Nanobody binding to an aspartate kinase

A glutamate on a helix near the C-terminus sits in the middle of this site on aspartate kinase from the Terrabacteria group, with a proline, a leucine and two arginines close by. All structures and binding outcomes here come from computation, not experiment.

Target sequence: MRDERIWIHGGEFLRVRVPAYLERSLQLALAGVHAPFFEHRDAGALEVVLQGSEWERIAPRFAGSTVTAGFRLVSVHPGPDSAFPARLRRALNEDGVEAALLPSFHHDHVLVRDDQLPRCLEVVRQLLSDSTAR

Starting nanobody: EVQLVESGGGLVQAGGSLRLSCAASGFTFSTATVTWYRQAPGKEREWVAAILTGDLAYYADSVKGRFTISRDNSKNTVYLQMNSLKPEDTAVYYCNVFRRLGVFRNAEYWGQGTQVTVSS

A model of the two together, with the target as the first chain:
């Protein structure tokens, strides 16, 4: 049984911090990377979240990057509920789930440690069941 | 007070089957997330299968199609049926329960673990 509003992406996801001088090379390489992937800029550094298999293909070009592994990605399709991201953040925090929320306009993406994936899924499912958007 | 008792581990040949049980006392499984984890020597612990409230089941990619998690509320027990076992399934298997007790008040419980050994 599956909830079609919850999508668990296969495989491991990585957080990769790329040195600023490699930013142009990264932008070129990302043109060939399959979605989903996410970029975040932080004070002179670029972080990308992507599947481990995609990183393996491009990693030789990016010596000096810092890789943090062991994540899974969950995408949530809450429907028309503009308050859902805030409720999700609060509920994850209340249950002690360490997660990064990777917002997009129509979807919420949760990057979570593999060993916390089941707890993350329970939080998401309960929030979707409690939705008053009907 | 919560107690978790795991059973059903053992030695089995590759291709064989085992059924693990996690029996609980002190709370009702239907109100909890129950997860099987495993840990092989020298490796990090990994989740294997989870059954959420509402009896929705999720599986790690490495066990999909071979393992089935289920819950029997009348016995307050969660099962892990493991079919088509492979040597790489060799590990200690742990039952984990997560309960919400209130806002920022949660409890997590672990069983003692049961050894599963799959010979080639």
């Amino acid at each position: 049984m599956r909830d079609e509003r919850i999508w668990i992406h296969g495989g491991e996801f990585l957080r990769v911090r790329v040195p600023a001088y490699l930013e142009r090379s990264l932008q070129l390489a990302l043109a060939g990377v399959h979605a989903p992937f996410f970029e975040h800029r932080d004070a002179g550094a670029l972080e990308v979240v992507l599947q481990g298999s995609e990183w393996e293909r491009i990693a030789p070009r990016f010596a000096g990057s810092t890789v943090t592994a062991g994540f899974r990605l969950v995408s949530v399709h809450p429907g028309p509920d503009s308050a859902f991201p805030a409720r999700l953040r609060r509920a994850l925090n209340e249950d002690g789930v360490e997660a990064a929320l990777l917002p997009s306009f129509h979807h919420d993406h949760v990057l979570v440690r593999d060993d916390q994936l089941p707890r993350c899924l329970e939080v998401v499912r309960q929030l979707l069941s409690d939705s008053t958007a009907r | 007070e919560v107690q978790l008792v795991e059973s059903g581990g053992g030695l089995v040949q590759a291709g064989g089957s085992l059924r693990l049980s996690c029996a609980a006392s002190g709370f009702t499984f239907s109100t909890a997330t129950v997860t099987w984890y495993r840990q092989a020597p020298g490796k990090e612990r990994e989740w294997v299968a989870a059954i959420l409230t509402g009896d929705l089941a999720y599986y790690a990619d490495s066990v999909k199609g071979r393992f089935t998690i289920s819950r029997d509320n009348s016995k307050n027990t969660v099962y892990l049926q493991m079919n088509s076992l492979k040597p790489e399934d060799t590990a200690v298997y742990y039952c984990n329960v997560f309960r919400r007790l209130g806002v920022f008040r949660n409890a997590e419980y672990w069983g003692q673990g049961t050894q599963v050994t799959v010979s080639s």

Numbering is sequential along each chain, not an antibody scheme, and residues belong to the nanobody unless marked as the target's. The glutamate, target Glu122, initially hydrogen-bonds to Thr33 in CDR1 and Thr53 in CDR2. The framework meets target residues 114 to 118, while CDR3 reaches target Glu94, Asp95, Arg119 and Gln126. Each candidate is built on the incumbent, the best design so far.

1. The T33S+A57I+F104Y variant is predicted to perform better than the starting design. Ser33 rests against target Glu122 without the former hydrogen bond, and Ile57 in CDR2 still only grazes target Met1. In CDR3, Tyr104 keeps target Glu94 but leaves target Asn93. New hydrogen bonds join Trp47 to the backbone of target Asp114 and Asn106 to target Asp95. These may explain the gain, though no single replacement can be credited. All three carry forward.

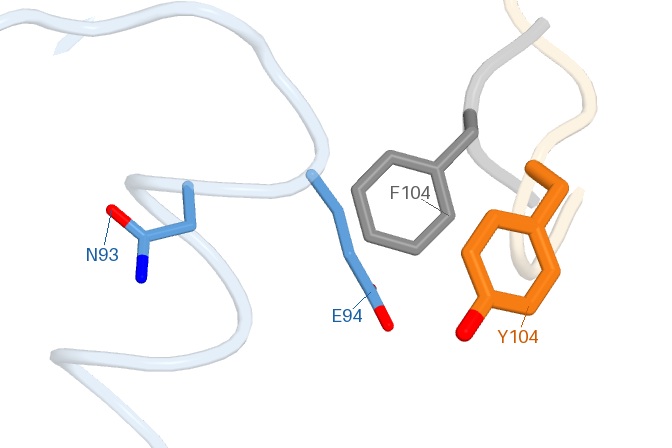
F104Y beside target Asn93 and Glu94, with the old side chain gray, the new one orange and target residues blue. Throughout, dashed lines are the polar contacts of just the one model drawn; the text goes by what most predictions agree on, which may be fewer bonds.

2. Compared with the incumbent, the binder carrying S33T+Y58F+F98I+R100K shows a large loss of predicted affinity. In CDR3, Lys100 keeps neither arginine's salt bridge to target Asp95 nor its hydrogen bond to target Gln126, and Ile98 also leaves that aspartate. Phe58 in CDR2 slips off target Leu121, and the pose shifts. Thr33 regains its hydrogen bond, apparently too little to compensate.

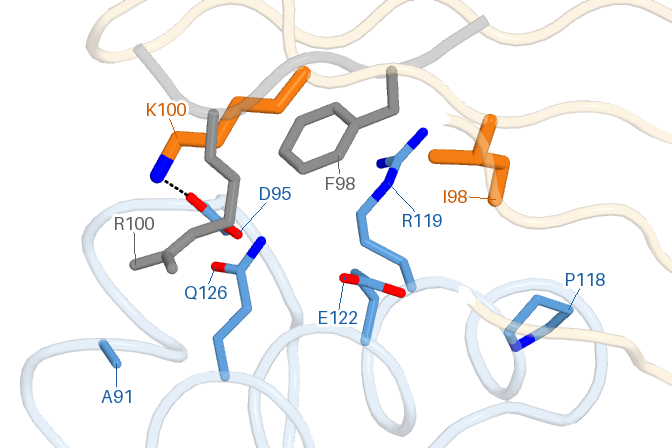
R100K and F98I near target Asp95, Arg119 and Gln126.

3. The T53S+R105K variant is expected to associate about as readily as the incumbent. Ser53 preserves the side-chain hydrogen bonds to target Glu122 and Arg125, suggesting that the hydroxyl matters more than threonine's methyl. Position 105 in CDR3 goes from no stable contact to brushing target Asp95. Neither replacement is kept.

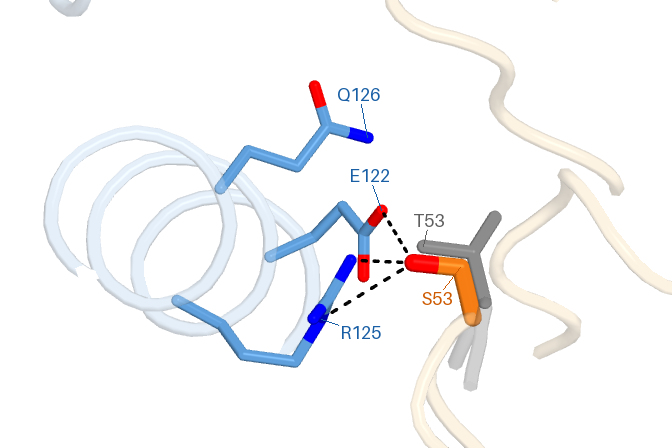
T53S beside target Glu122, Arg125 and Gln126.

4. With L52I+L56Q, predicted binding moves downward. In CDR2, Ile52 retains target Leu121 and Glu122 and adds target Arg125. Leu56 lies against target Met1 and Arg125, whereas the polar Gln56 only skims them. Lost nonpolar packing at 56 is a plausible cause, although the two replacements are not separated.

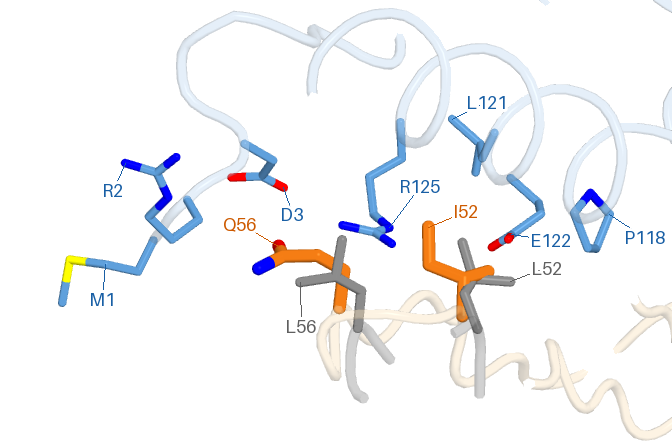
L52I and L56Q among target Met1, Leu121, Glu122 and Arg125.

5. T53S+L101R+V103A+Y104W is predicted to enhance affinity over the incumbent. Ser53 again hydrogen-bonds to target Glu122 and Arg125, and Leu52 picks up that arginine. In CDR3, positions 103 and 104 lose touch with target Glu94, while 101 has no lasting contact before or after. The contacts do not readily explain the gain. All four replacements carry forward.

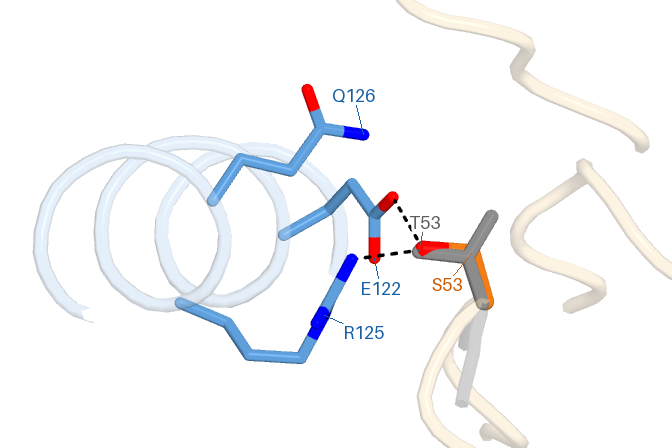
T53S with target Glu122, Arg125 and Gln126.

6. Modelled binding after S33Y+G54P+Y58R+R100I is much weaker. The variant cannot be placed reliably, so its contacts are unknown. Tyrosine may crowd target Glu122 where Ser33 fits, proline restricts the CDR2 backbone, and Arg58 would bring charge to target Ile8 and Leu121. Isoleucine also cannot reproduce Arg100's salt bridge to target Asp95.

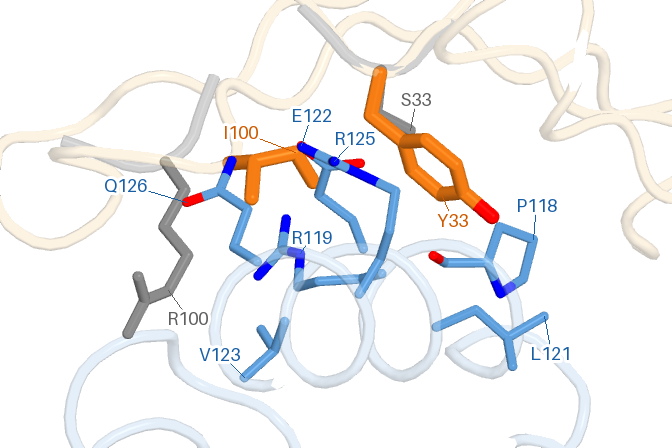
R100I and S33Y overlaid on the earlier pose, near target Glu122, Val123 and Gln126.

7. The G54P+L56I+N106L variant is predicted to perform far worse than the incumbent. Asn106 in CDR3 hydrogen-bonds to target Asp95 and the backbone of target Glu94, which a leucine side chain cannot do. Pro54 loses glycine's faint contact with target Arg125, Ile56 leaves target Arg2, and Ser53 loses its backbone hydrogen bond to target Glu122. Either loop could be responsible.

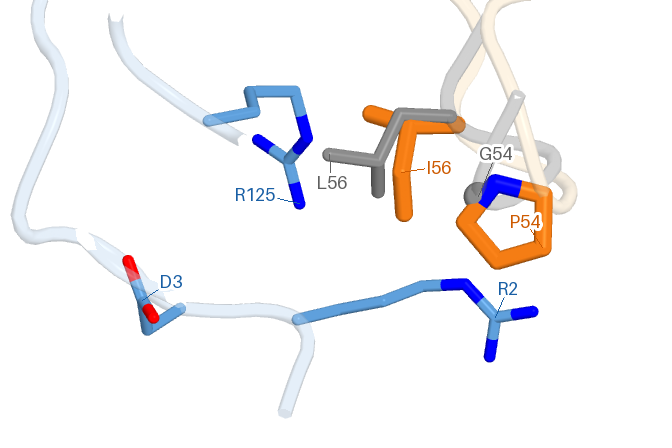
L56I and G54P near target Arg2, Asp3 and Arg125.

8. The binder carrying L52I+G54D+L56I+N106D shows a large loss of computed affinity, and no dependable binding mode emerges. Asp106 would replace a hydrogen-bond donor with a negative charge beside target Asp95, making repulsion plausible. The CDR2 replacements may also disturb the fit around target Arg125.

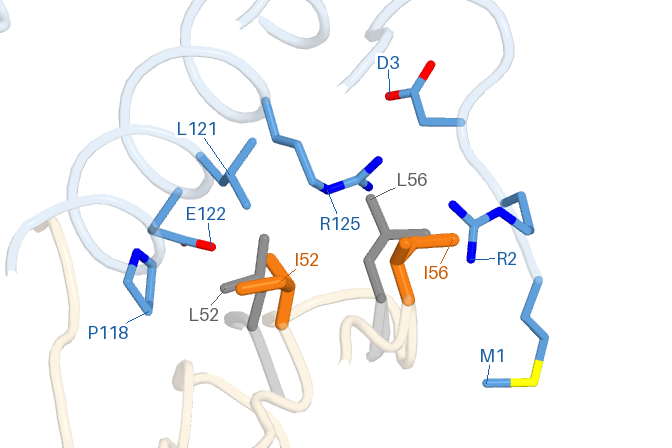
L52I and L56I with target Arg2, Leu121, Glu122 and Arg125.

9. The L52V+F98A+E108D variant is expected to associate far less readily, and its placement is uncertain. Each replacement shortens a contacting side chain: Leu52 covers target Leu121, Glu122 and Arg125, Phe98 covers target Asp95, Arg119 and Glu122, and Glu108 in CDR3 pairs with target Arg119. The shorter residues may simply fail to reach.

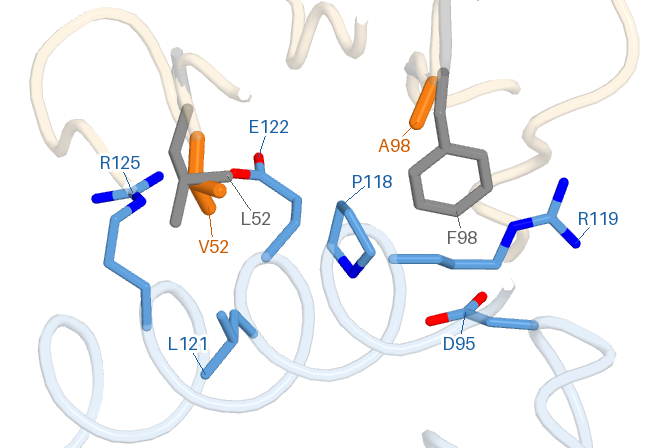
L52V and F98A overlaid on the earlier pose, near target Asp95, Arg119, Leu121 and Glu122.

10. With A32N+F98Y+R100P+A103R, predicted binding declines. Pro100 touches target Glu122 and Gln126 but gives up arginine's salt bridge and hydrogen bond. That probably outweighs the new hydrogen bond from Tyr98 to target Asp95. Positions 32 in CDR1 and 103 make no stable contact in either design.

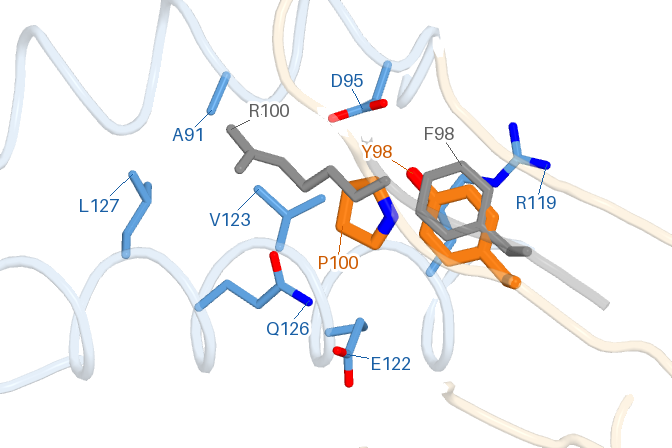
R100P and F98Y near target Asp95, Arg119, Glu122 and Gln126.

11. F98L+W104Y is predicted to enhance affinity over the incumbent. Unlike the disengaged Trp104, Tyr104 settles against target Arg90, Ala91, Glu94 and Leu127. Leu98 keeps target Arg119 and Glu122 but releases target Asp95. Arg100 switches its salt bridge to target Asp130, and Asn106 adds hydrogen bonds to target Asp95 and Gln126. Tyr104 reaches less of the target alongside Phe98 in candidate 1, so the two replacements may cooperate. Both carry forward.

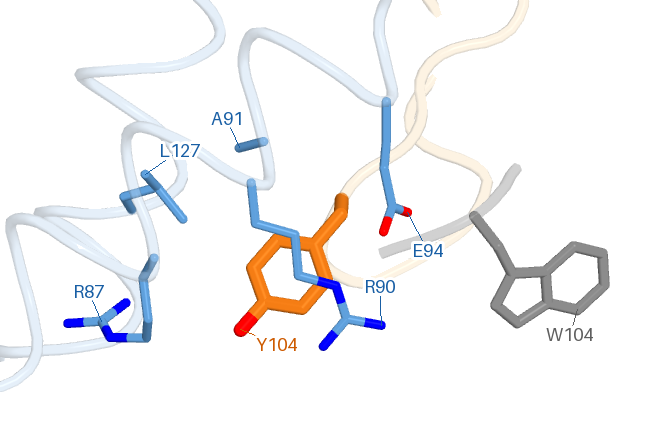
W104Y, with the old binder overlaid on the new pose, near target Arg90, Ala91, Glu94 and Leu127.

12. Modelled binding after S53W+G54N+R100Q is much weaker, with no trustworthy structure of the complex. Tryptophan puts bulk where Ser53's hydroxyl bonds to target Glu122 and Arg125, and Asn54 replaces a flexible glycine next to it. Neutral Gln100 cannot form the salt bridge to target Asp130. Any of these could contribute.

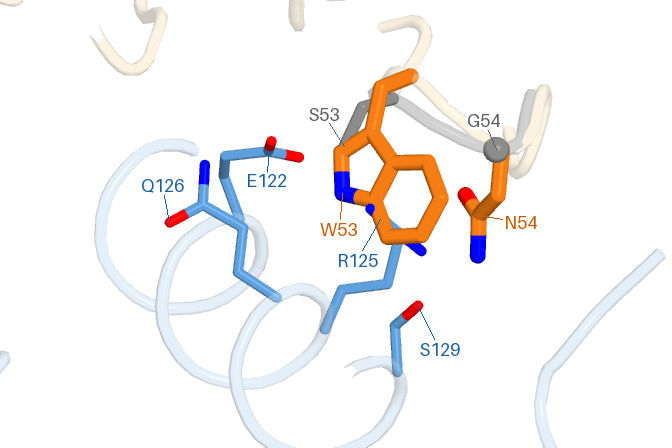
S53W and G54N overlaid on the earlier pose, beside target Glu122, Arg125 and Gln126.

13. The G54E+Y58L variant is predicted to perform worse than the incumbent. Glu54 turns a glancing contact with target Arg125 into a salt bridge. However, Leu58 trades target Ile8 for target Pro118, and framework Tyr37 loses its hydrogen bond to the backbone of target Asp115. Losing the ring or the glycine apparently costs more than the charge pair returns.

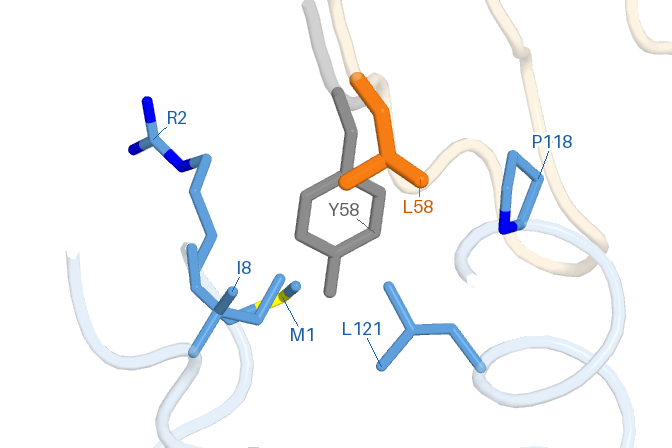
Y58L among target Ile8, Pro118 and Leu121.

14. The binder carrying Y58E+Y104V+N106H shows a loss of predicted affinity. Glu58 leaves target Leu121, and the smaller Val104 no longer reaches target Arg90 or Leu127. His106 keeps the hydrogen bonds to target Asp95 and Gln126 and adds contacts, so the missing tyrosines are the likelier cause.

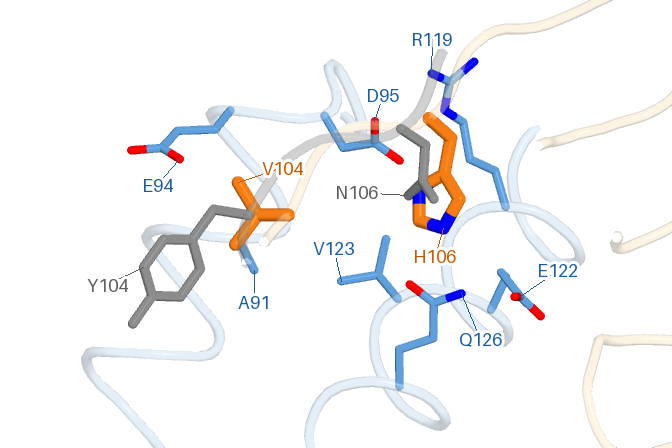
N106H and Y104V near target Ala91, Glu94, Asp95 and Gln126.

15. The L56R+L98F variant is expected to associate less readily than the incumbent. Arg56 exchanges packing against target Met1, Arg2 and Arg125 for a salt bridge to target Asp3, and the pose moves. Phe98 and Arg100 return to target Asp95, while Tyr104 leaves target Arg90 and Ala91. This fits a link between positions 98 and 104, though Arg56 may share the blame.

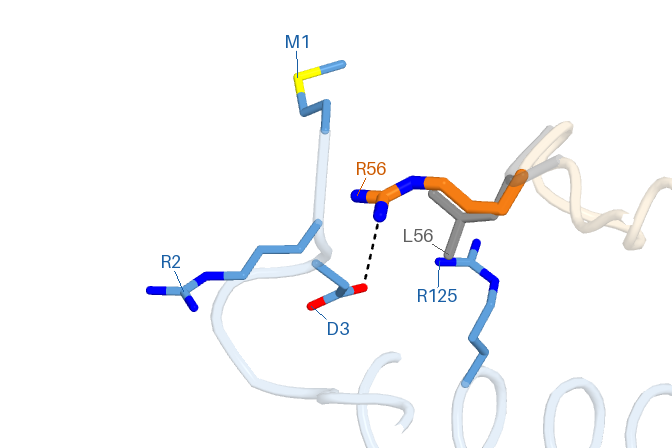
L56R beside target Met1, Arg2, Asp3 and Arg125.

16. With L56E+Y58R+N106D, predicted binding falls steeply. Asp106 loses asparagine's hydrogen bonds and sits near target Asp95, where the like charges probably repel. Arg58 leaves target Leu121. Glu56 forms a salt bridge to target Arg125 but forfeits leucine's packing.

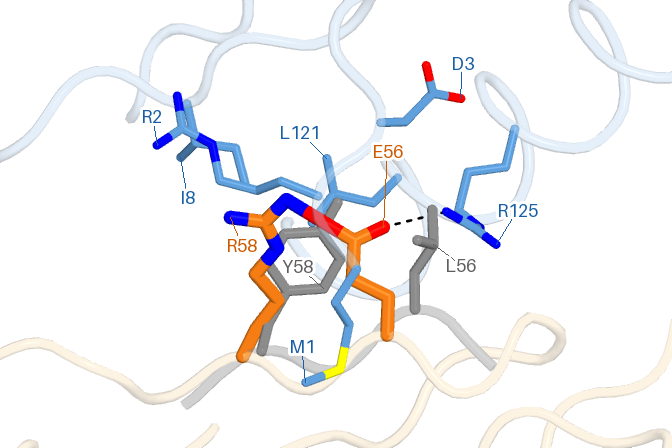
L56E and Y58R near target Met1, Ile8, Leu121 and Arg125.

17. L56S+L98I+R100Q+N106S is predicted to reduce affinity greatly, leaving the binding mode unresolved. Ser56 offers little nonpolar surface, and Ile98 changes the shape presented to target Arg119 and Glu122. Gln100 lacks the charge for target Asp130, while Ser106 may be too short to span target Asp95 and Gln126. Their effects cannot be separated.

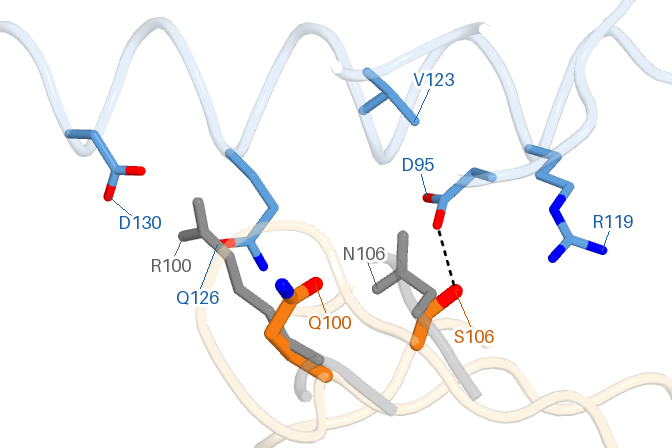
N106S and R100Q with target Asp95, Gln126 and Asp130.

18. Modelled binding after S33E+A103M is much weaker, and the variant finds no convincing placement. Ser33 lies against target Glu122, so a larger, negative side chain there plausibly crowds and repels it. Ala103 has no stable contact, making its replacement the less likely cause.

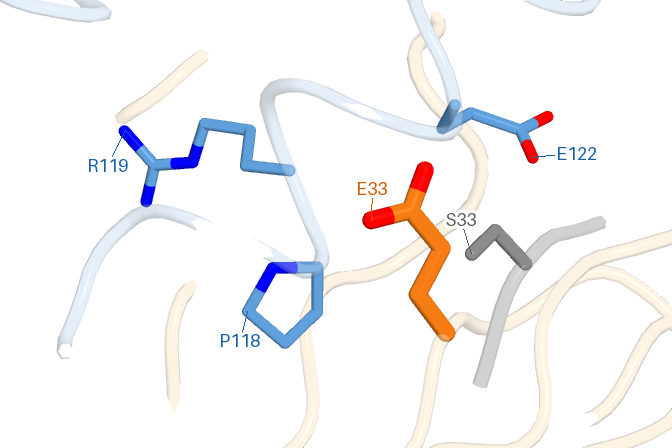
S33E beside target Pro118, Arg119 and Glu122.

The best design overall is candidate 11, which differs from the start by T33S+T53S+A57I+F98L+L101R+V103A+F104Y. It is predicted to bind far better than the starting nanobody, and its interface is modelled with confidence.

Final nanobody: EVQLVESGGGLVQAGGSLRLSCAASGFTFSTASVTWYRQAPGKEREWVAAILSGDLIYYADSVKGRFTISRDNSKNTVYLQMNSLKPEDTAVYYCNVLRRRGAYRNAEYWGQGTQVTVSS

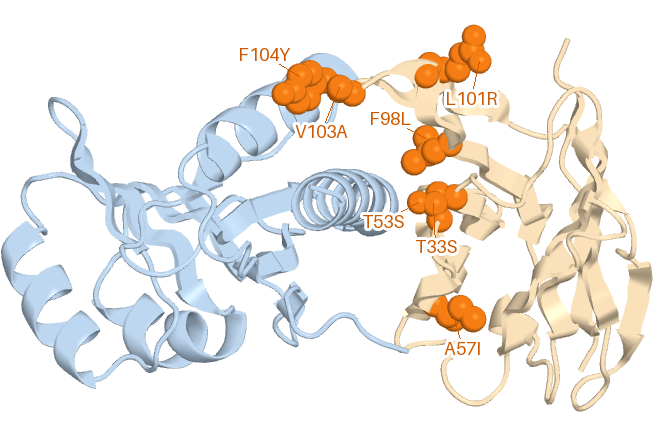
The final complex, with the target pale blue, the binder pale orange and side chains that differ from the start as orange spheres.

Because every candidate combines replacements, the preferences at each position are inferences. Around target Glu122, the predictions favor small hydroxyl residues at binder positions 33 and 53, with glycine at 54. They favor Leu52 and Leu56 against target Arg125 and its surroundings, and Tyr58 over target Ile8 and Leu121. Thr35, Tyr37, Trp47 and Ala50 hold the target stretch from Asp114 to Pro118, although alternatives there are untested.

In CDR3, the predictions favor Leu98 together with Tyr104, whose ring covers target Arg90, Ala91, Glu94 and Leu127. They also favor Arg100 within reach of a target aspartate, a neutral hydrogen-bonding residue such as Asn106 at target Asp95, and Glu108 opposite target Arg119. They disfavor acids at 33 or 106, bulky rings at 33 or 53, replacing Arg100, and trading away the packing at 56 or 58, even when a new salt bridge comes with the change.